Fitting a Nanobody to an Aeromonas Cupin Domain

A leucine lies at the heart of the site considered here, with a glutamate beside it and arginines nearby. It belongs to a strand of the target, a cupin domain-containing protein from Aeromonas, and the binder is a nanobody of 116 residues. All structures and outcomes below are computed predictions, untested by experiment.

Target sequence: MSFLHRSCPQGHFTSLHCHPQAQYCYMHDGGGVITGGAASELLVAGQLCFIPAGWEHEFRVLRHSRLSLVYTPSSTSAPFGLRQVTPLLAGLFARLSELEGGPSGRPI

Starting nanobody: QVQLVESGGGLVQPGGRLRLSCAASGFTGEISTVQWYRQSPGTERELVAAIRLSTGLTDYGDSVKGRFTISRDNAKTTVYLEMNSLKPEDTATYYCSAYYRYEQYWGRGTQVTVSS

In silico complex, binder last:
Amino acid sequence: MSFLHRSCPQGHFTSLHCHPQAQYCYMHDGGGVITGGAASELLVAGQLCFIPAGWEHEFRVLRHSRLSLVYTPSSTSAPFGLRQVTPLLAGLFARLSELEGGPSGRPI
Amino acid sequence: QVQLVESGGGLVQPGGRLRLSCAASGFTGEISTVQWYRQSPGTERELVAAIRLSTGLTDYGDSVKGRFTISRDNAKTTVYLEMNSLKPEDTATYYCSAYYRYEQYWGRGTQVTVSS
């Protein structure tokens, strides 16, 4: 399991790709669209999107955005899409972003 | 047959307003999001507004926030882009887009020109 914090400037576009890890994408501030498979999701501040392992996706921001990305080796057979965010989970993401320094080269 | 058709573009003076429509037809299931893009010659396509049709949740690019409003009709077959306080920088071809059954669909675009 690994995590990183990303700051995406306006105009940022991560083109269609996939990776062997499952991914949670949490939007701290900003907004963007994650598109993959049969669906697209509008991700705004406070929302969490799950991307299954091996799932092709792309990401385009509407404006400057700050995200936390969590990569898990594999765990569940859950579908692409938004996940409910409790105050506890939101606090956890805020805490994780405070602990990580600097940007990573990993795509969203 | 799945189709998106934009309308409502035109020539308007700076400070003016326009309302674009994106009519969706031929979709047998629900569309999750509809997006408005714009593109000027020689530039990359810019995502300016998005709406989730099921909830009405919206978001906007920084360049248009506070001036543009995306909305939907009750039947969720038409999405609108209300454009206020228009600037010459808003001059572009405007496209609506939706993702449906593993494909991204685009309209043909409608031209918006803001000039004095």
């Amino acid at each position: 399991m690994s995590f990183l914090h990303r700051s995406c400037p306006q105009g940022h576009f991560t083109s269609l790709h996939c990776h062997p890890q499952a991914q949670y994408c949490y939007m701290h501030d900003g907004g963007g669209v994650i598109t993959g498979g049969a669906a697209s999701e509008l991700l705004v501040a406070g929302q969490l999107c799950f991307i299954p392992a091996g799932w092709e996706h792309e990401f385009r921001v509407l404006r400057h955005s700050r995200l936390s990305l969590v990569y898990t080796p594999s765990s569940t057979s859950a579908p692409f899409g938004l996940r409910q965010v409790t105050p506890l989970l939101a606090g956890l993401f805020a805490r994780l972003s405070e602990l990580e320094g600097g940007p990573s080269g990993r795509p969203i | 047959q799945v189709q998106l058709v934009e309308s409502g573009g035109g020539l308007v003076q700076p400070g003016g307003r326009l309302r674009l429509s994106c009519a969706a037809s031929g979709f047998t299931g629900e569309i999750s999001t509809v997006q408005w893009y714009r593109q000027s010659p020689g530039t990359e396509r810019e995502l300016v507004a998005a709406i989730r049709l099921s909830t009405g949740l919206t978001d906007y690019g920084d360049s248009v926030k506070g001036r543009f409003t995306i909305s939907r009709d009750n039947a969720k077959t038409t999405v609108y882009l209300e454009m206020n306080s228009l600037k010459p920088e808003d001059t572009a071809t405007y496209y609506c887009s939706a993702y449906y059954r593993y494909e991204q669909y685009w309209g043909r675009g409608t031209q918006v020109t803001v000039s004095s």

Residues are numbered sequentially along each chain, not by an antibody convention. Each design is made from the current lead, initially the starting nanobody, and compared with it.

The first design changes binder Arg52 to His. This CDR2 arginine forms a salt bridge with target Glu41, hydrogen bonds to the backbone of target Leu42 and rests against target Leu82. The substitution is predicted to compromise affinity severely and is dropped. The variant cannot be placed reliably on the target. Histidine is shorter and mostly uncharged, so it probably cannot bridge the same groups.

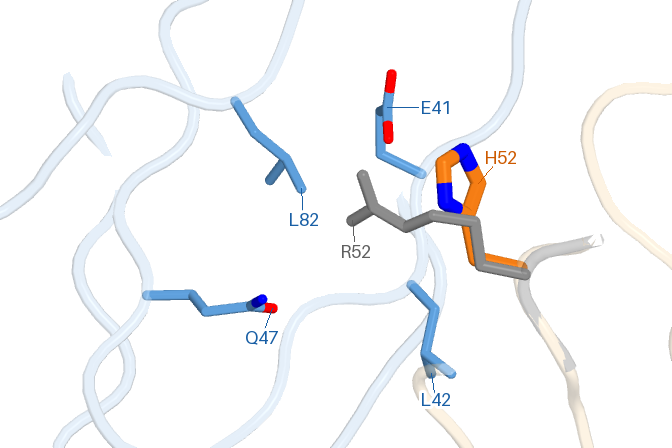
Arg52 to His, laid onto the earlier pose near target Glu41, Leu42, Gln47 and Leu82, with the old side chain gray, the new one orange and target residues blue. These views use one predicted model apiece and draw its polar contacts as dashes; the text follows the consensus of the predictions, so the two can differ.

The next design combines binder Asp59 to Thr with Tyr102 to Glu. Asp59, in CDR2, pairs with target Arg63 and lies against Leu42, Val44 and Leu62, while Tyr102, in CDR3, covers the target loop at Gly37 and Ala38. The variant is predicted to engage the target far less strongly than the current lead. No dependable binding arrangement emerges. Losing either the charge pair or the aromatic cover could be responsible.

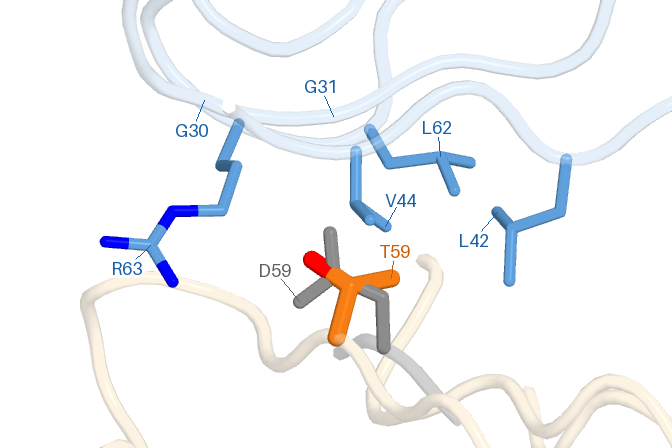
Asp59 to Thr, with target Leu42, Val44, Leu62 and Arg63.

Binder Asp59 to Glu is then tried with Leu57 to Val, whose original CDR2 leucine touches target Leu42 and Val44. Predicted binding stays about level, and the current lead is retained. Glu59 keeps the salt bridge to target Arg63 but leaves Leu42 and Val44 for Gly31, and Val57 reaches only Val44. Binder Tyr60 loses its backbone hydrogen bond to target Arg63, while Arg52 and Asp62 gain bonds to target Gln47 and His64, respectively. Gains and losses appear to cancel.

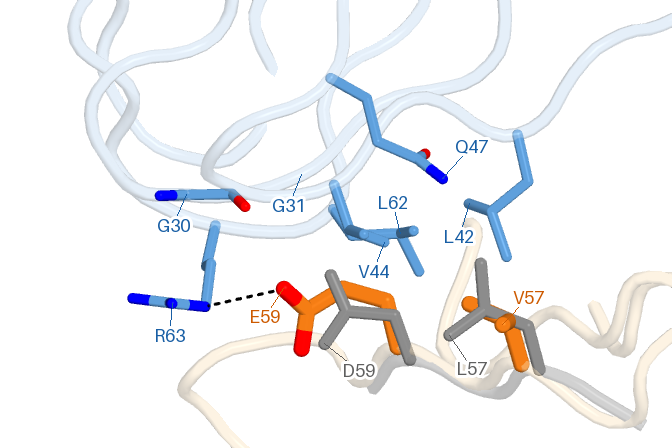
Asp59 to Glu and Leu57 to Val, with target Gly31, Leu42, Val44, Leu62 and Arg63.

Another design changes binder Thr33 to Lys and Tyr99 to Thr. The CDR1 threonine hydrogen bonds to target Ser40, and the CDR3 tyrosine leans on target Thr35. Computationally, this binder compares very unfavorably with the current lead. Its position on the target is uncertain. A long, charged lysine may crowd the strand, or the small threonine may leave a gap where the ring was.

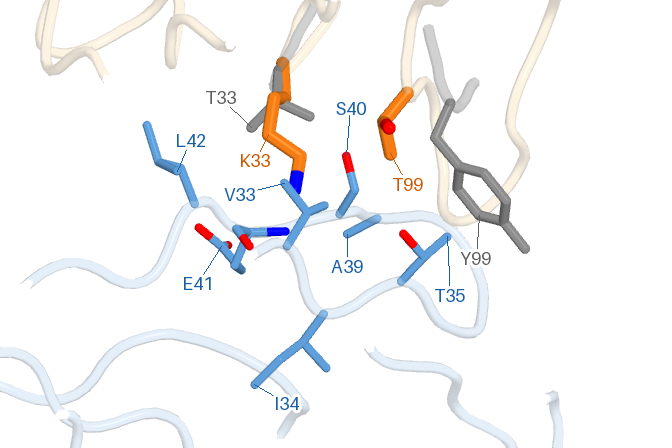
Tyr99 to Thr and Thr33 to Lys, laid onto the earlier pose near target Thr35, Ser40 and Leu42.

Binder Thr58 to Lys accompanies Asp59 to Ser. Thr58 only grazes target Leu42, whereas Asp59 supplies the charge opposite target Arg63. Predicted binding goes down sharply, and neither substitution is kept. The complex has no well-defined geometry. Removing an acid and adding a base near an arginine is a plausible cause, although the two effects cannot be separated.

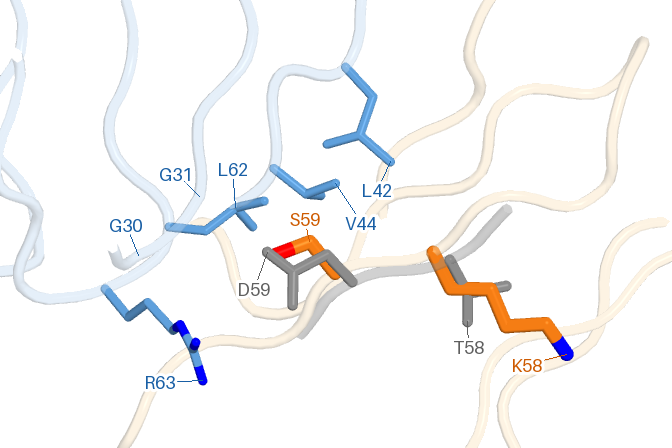
Asp59 to Ser and Thr58 to Lys, with target Leu42, Val44, Leu62 and Arg63.

In CDR3, binder Gln104 to Asn shortens a side chain that just brushes target Glu58. This binder is predicted to outbind the current lead and takes its place. Asn104 hydrogen bonds to target Glu58, and binder Arg52 adds a hydrogen bond to target Gln47. The shorter amide probably presents its donor group to the carboxylate at a more suitable distance.

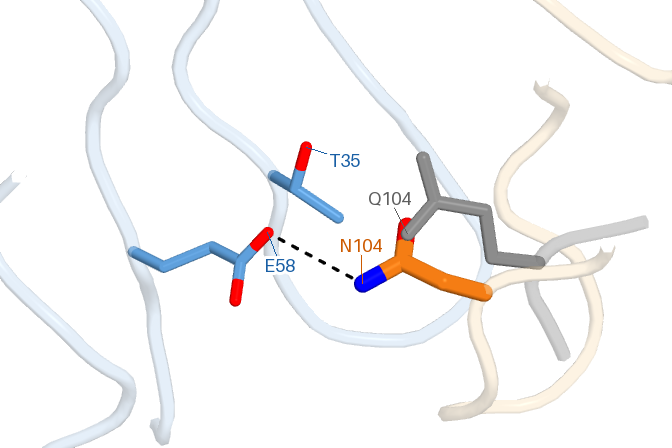
Gln104 to Asn, with target Thr35 and Glu58.

Binder Asn104 to Glu replaces that hydrogen-bonding amide with an acid. The substitution is predicted to compromise affinity, so Asn104 stays. Glu104 puts a negative charge close to target Glu58, and binder Tyr99 loses its contacts with target Gly37, Ala38 and Ala39. Repulsion between the acids may unsettle the wider CDR3 loop.

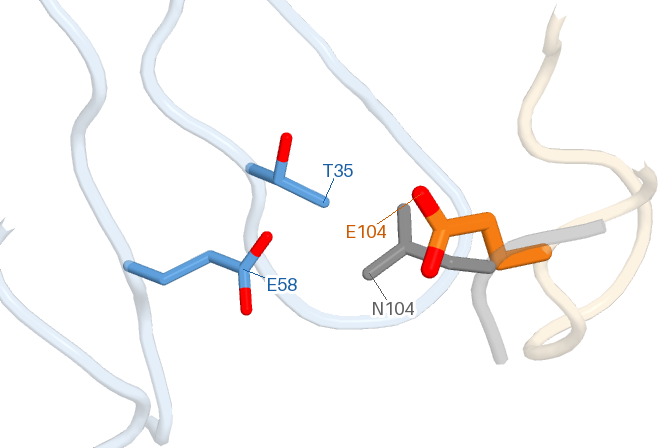
Asn104 to Glu, with target Thr35 and Glu58.

The following design pairs binder Glu30 to Ala with Arg52 to Asn. Glu30, in CDR1, has no lasting contact with the target, while Arg52 bonds to target Glu41, Leu42 and Gln47. The variant is predicted to engage the target less strongly than the current lead. Ala30 also makes no lasting contact, and Asn52 merely skims target Ser40, Glu41 and Leu42. The nanobody shifts, taking its framework residues Tyr37 and Leu47 off target Arg60. As with histidine, the likely shortcoming is lost reach and charge at position 52.

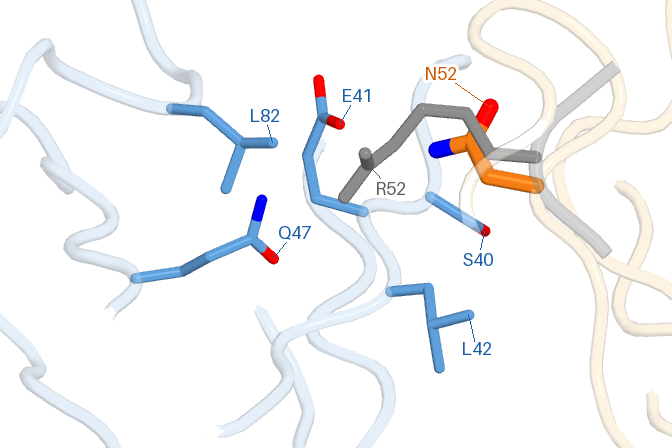
Arg52 to Asn, with target Ser40, Glu41, Leu42 and Gln47.

Binder Leu57 to Trp is tested with Tyr100 to Phe. Leu57 sits against target Leu42 and Val44, and Tyr100, in CDR3, has no regular partner on the target. Predicted binding drops steeply, and the pair is discarded. No reliable placement is found. The bulky indole may not fit where leucine does, though the change at position 100 could contribute.

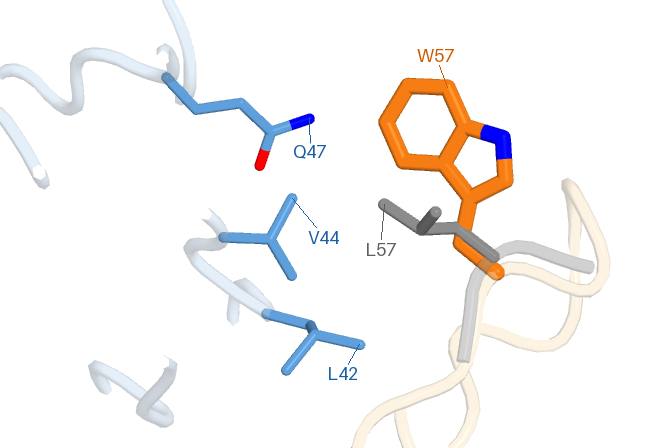
Leu57 to Trp, with target Leu42, Val44 and Gln47.

Next come binder Thr33 to Tyr and Tyr102 to His. In the current lead, these positions touch target Leu42 and Gly37, respectively. Computationally, the variant binds much less favorably. Its contacts cannot be assigned with confidence. Tyrosine may be too large at position 33, as lysine may have been, or histidine may cover the target loop poorly.

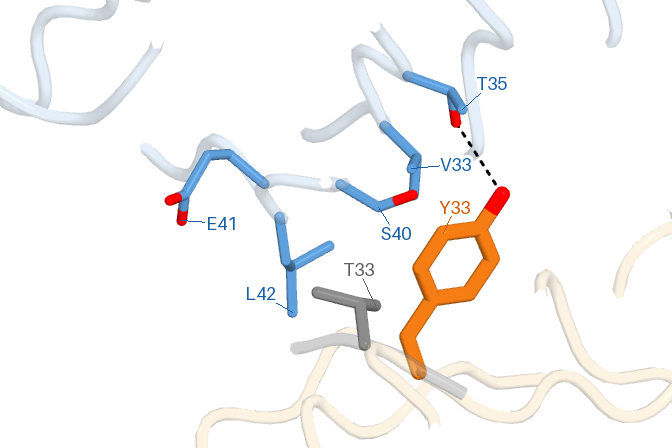
Thr33 to Tyr, with target Ser40, Glu41 and Leu42.

Binder Asp59 to Glu returns, now with Arg101 to Ser. Asp59 pairs with target Arg63, and Arg101, in CDR3, lightly touches target Ala38. Predicted binding goes down, leaving the current lead in place. Glu59 preserves the salt bridge and the nonpolar contacts, but Ser101 has no steady partner. Binder Asp62 gains a salt bridge to target Arg63, while Tyr60 loses its bond to that residue and Arg52 loses its salt bridge to target Glu41. Since Glu59 was tolerated earlier, it cannot be blamed alone.

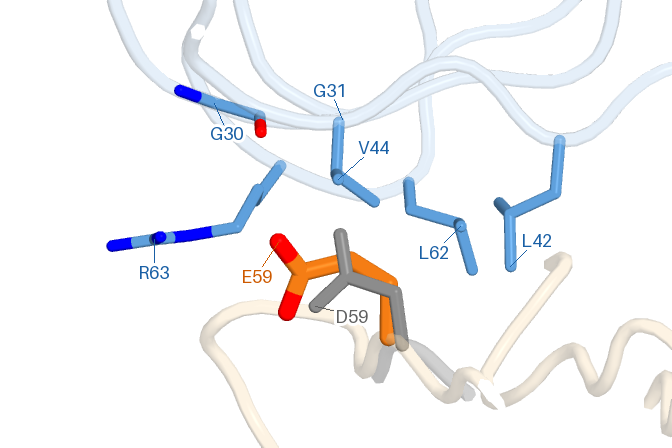
Asp59 to Glu, with target Leu42, Val44, Leu62 and Arg63.

A further design changes binder Val34 to Met and Thr58 to Ala. Val34, in CDR1, makes no consistent target contact, and Thr58 grazes target Leu42. This binder is predicted to outbind the current lead, and both substitutions are carried forward. Neither position changes its contacts. Binder Tyr99 gains target Ser40, while binder Gln35 and Leu57 lose touch with target Val33 and Leu42, respectively. These shifts do not clearly explain the gain.

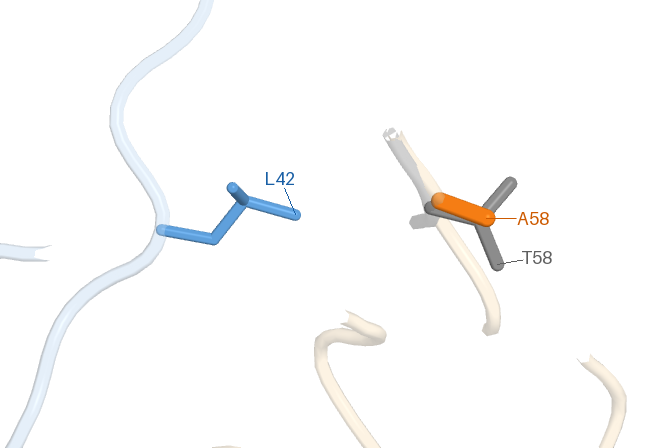
Thr58 to Ala, with target Leu42.

Binder Thr33 to Val is combined with Tyr100 to Trp. Thr33 now hydrogen bonds to target Ser40 and lies against Glu41 and Leu42, while Tyr100 remains without a steady partner. The pair is predicted to boost affinity, and this design becomes the current lead. Binder Val33 gives up the hydrogen bond but nestles against target Ser40, Glu41 and Leu42, and binder Gln35 regains target Val33. Trp100 makes no steady contact. Valine has threonine's shape without the hydroxyl, which may suit a spot beside a leucine.

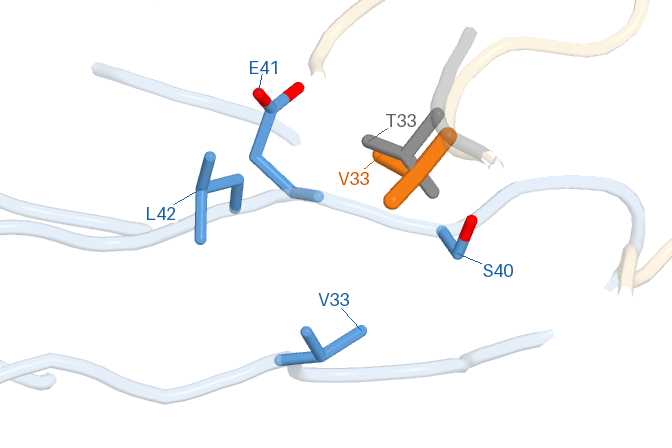
Binder Thr33 to Val, with target Val33, Ser40, Glu41 and Leu42.

Binder Arg101 to Lys keeps the positive charge on a residue that only brushes target Ala38. The variant is predicted to engage the target about as strongly as the current lead, and Arg101 is retained. Lysine makes the same glancing contact, suggesting that either base serves at this edge.

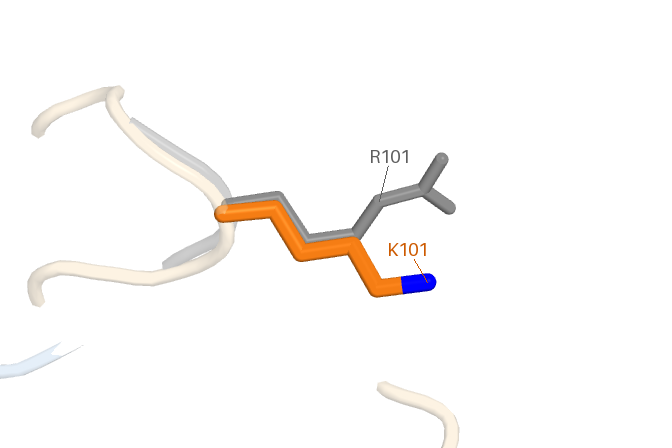
Arg101 to Lys, with no target residue close enough to be drawn.

Binder Ala58 to Ser is joined by Trp100 to Tyr. The alanine skims target Leu42, and the tryptophan has no lasting target contact. Predicted binding stays about level, so the current lead stands. The new residues behave like the old ones. Because restoring Tyr100 has no evident cost here, the earlier gain more probably came from binder Val33.

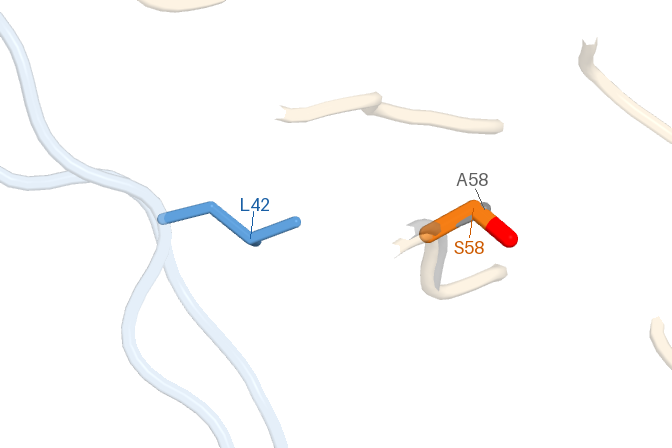
Ala58 to Ser, with target Leu42.

Binder Val33 to Thr is tried with Tyr102 to Phe. The valine contacts target Ser40, Glu41 and Leu42, and the tyrosine covers target Gly37 and Ala38. Computationally, this binder compares very unfavorably with the current lead and is set aside. Thr33 recovers the hydrogen bond to target Ser40, and Phe102 covers the same loop residues. The result fits a preference for valine, but the contacts do not explain its size, and the missing tyrosine hydroxyl may also matter.

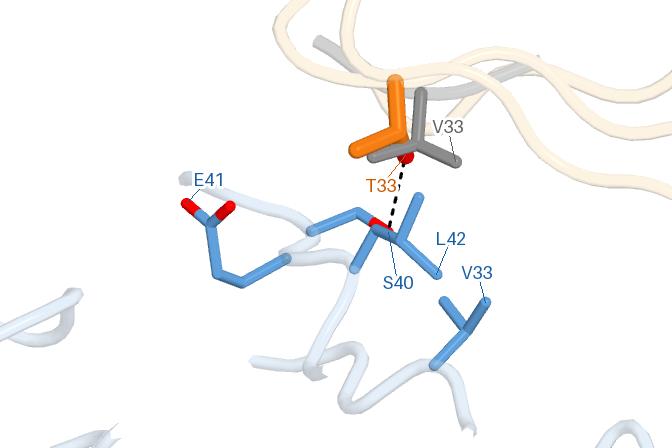
Binder Val33 to Thr, with target Ser40, Glu41 and Leu42.

In CDR2, binder Thr55 to Ser is paired with Leu57 to Ile. Thr55 has no steady target contact, and Leu57 rests on target Val44. Predicted binding goes down sharply, and neither substitution is kept. Ile57 still touches target Val44, and Ser55 finds no partner, so the contacts leave the loss unexplained. Branching near the backbone is not a sufficient reason, since Val57 was tolerated in an earlier design.

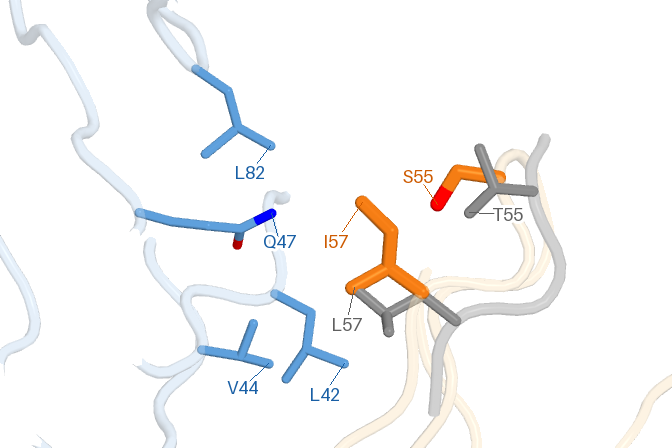
Leu57 to Ile and Thr55 to Ser, with target Leu42, Val44, Gln47 and Leu82.

The best design overall carries Thr33 to Val, Val34 to Met, Thr58 to Ala, Tyr100 to Trp and Gln104 to Asn. It is predicted to bind far better than the starting nanobody, with a confidently modelled interface.

Final nanobody: QVQLVESGGGLVQPGGRLRLSCAASGFTGEISVMQWYRQSPGTERELVAAIRLSTGLADYGDSVKGRFTISRDNAKTTVYLEMNSLKPEDTATYYCSAYWRYENYWGRGTQVTVSS

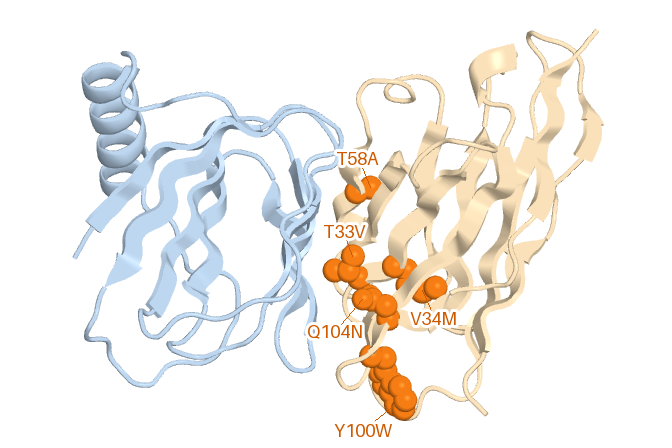
The whole final complex, with the target pale blue, the binder pale orange and side chains that differ from the start as orange spheres.

The predictions favor a binder that surrounds target Leu42 and Val44 with modest nonpolar side chains, namely Val33, Ala50 and Leu57, and flanks them with complementary charges. Binder position 52 is best served by arginine, which reaches target Glu41, Gln47 and the Leu42 backbone. Position 59 favors an acid opposite target Arg63, with aspartate the safer choice. Position 104 favors asparagine near target Glu58, although that hydrogen bond is not a firm feature of the final model.

Around this core, binder Tyr99 and Tyr102 cover the target between Thr35 and Ser40, and framework residues Tyr37 and Leu47 meet target Arg60. There is some freedom for small residues at binder position 58, tyrosine or tryptophan at 100, and arginine or lysine at 101. The predictions argue against a short side chain at 52 or an acid at 104. On the weaker evidence of paired substitutions, they also discourage bulk at 33 or 57, loss of the acid at 59, and replacement of either contacting CDR3 tyrosine.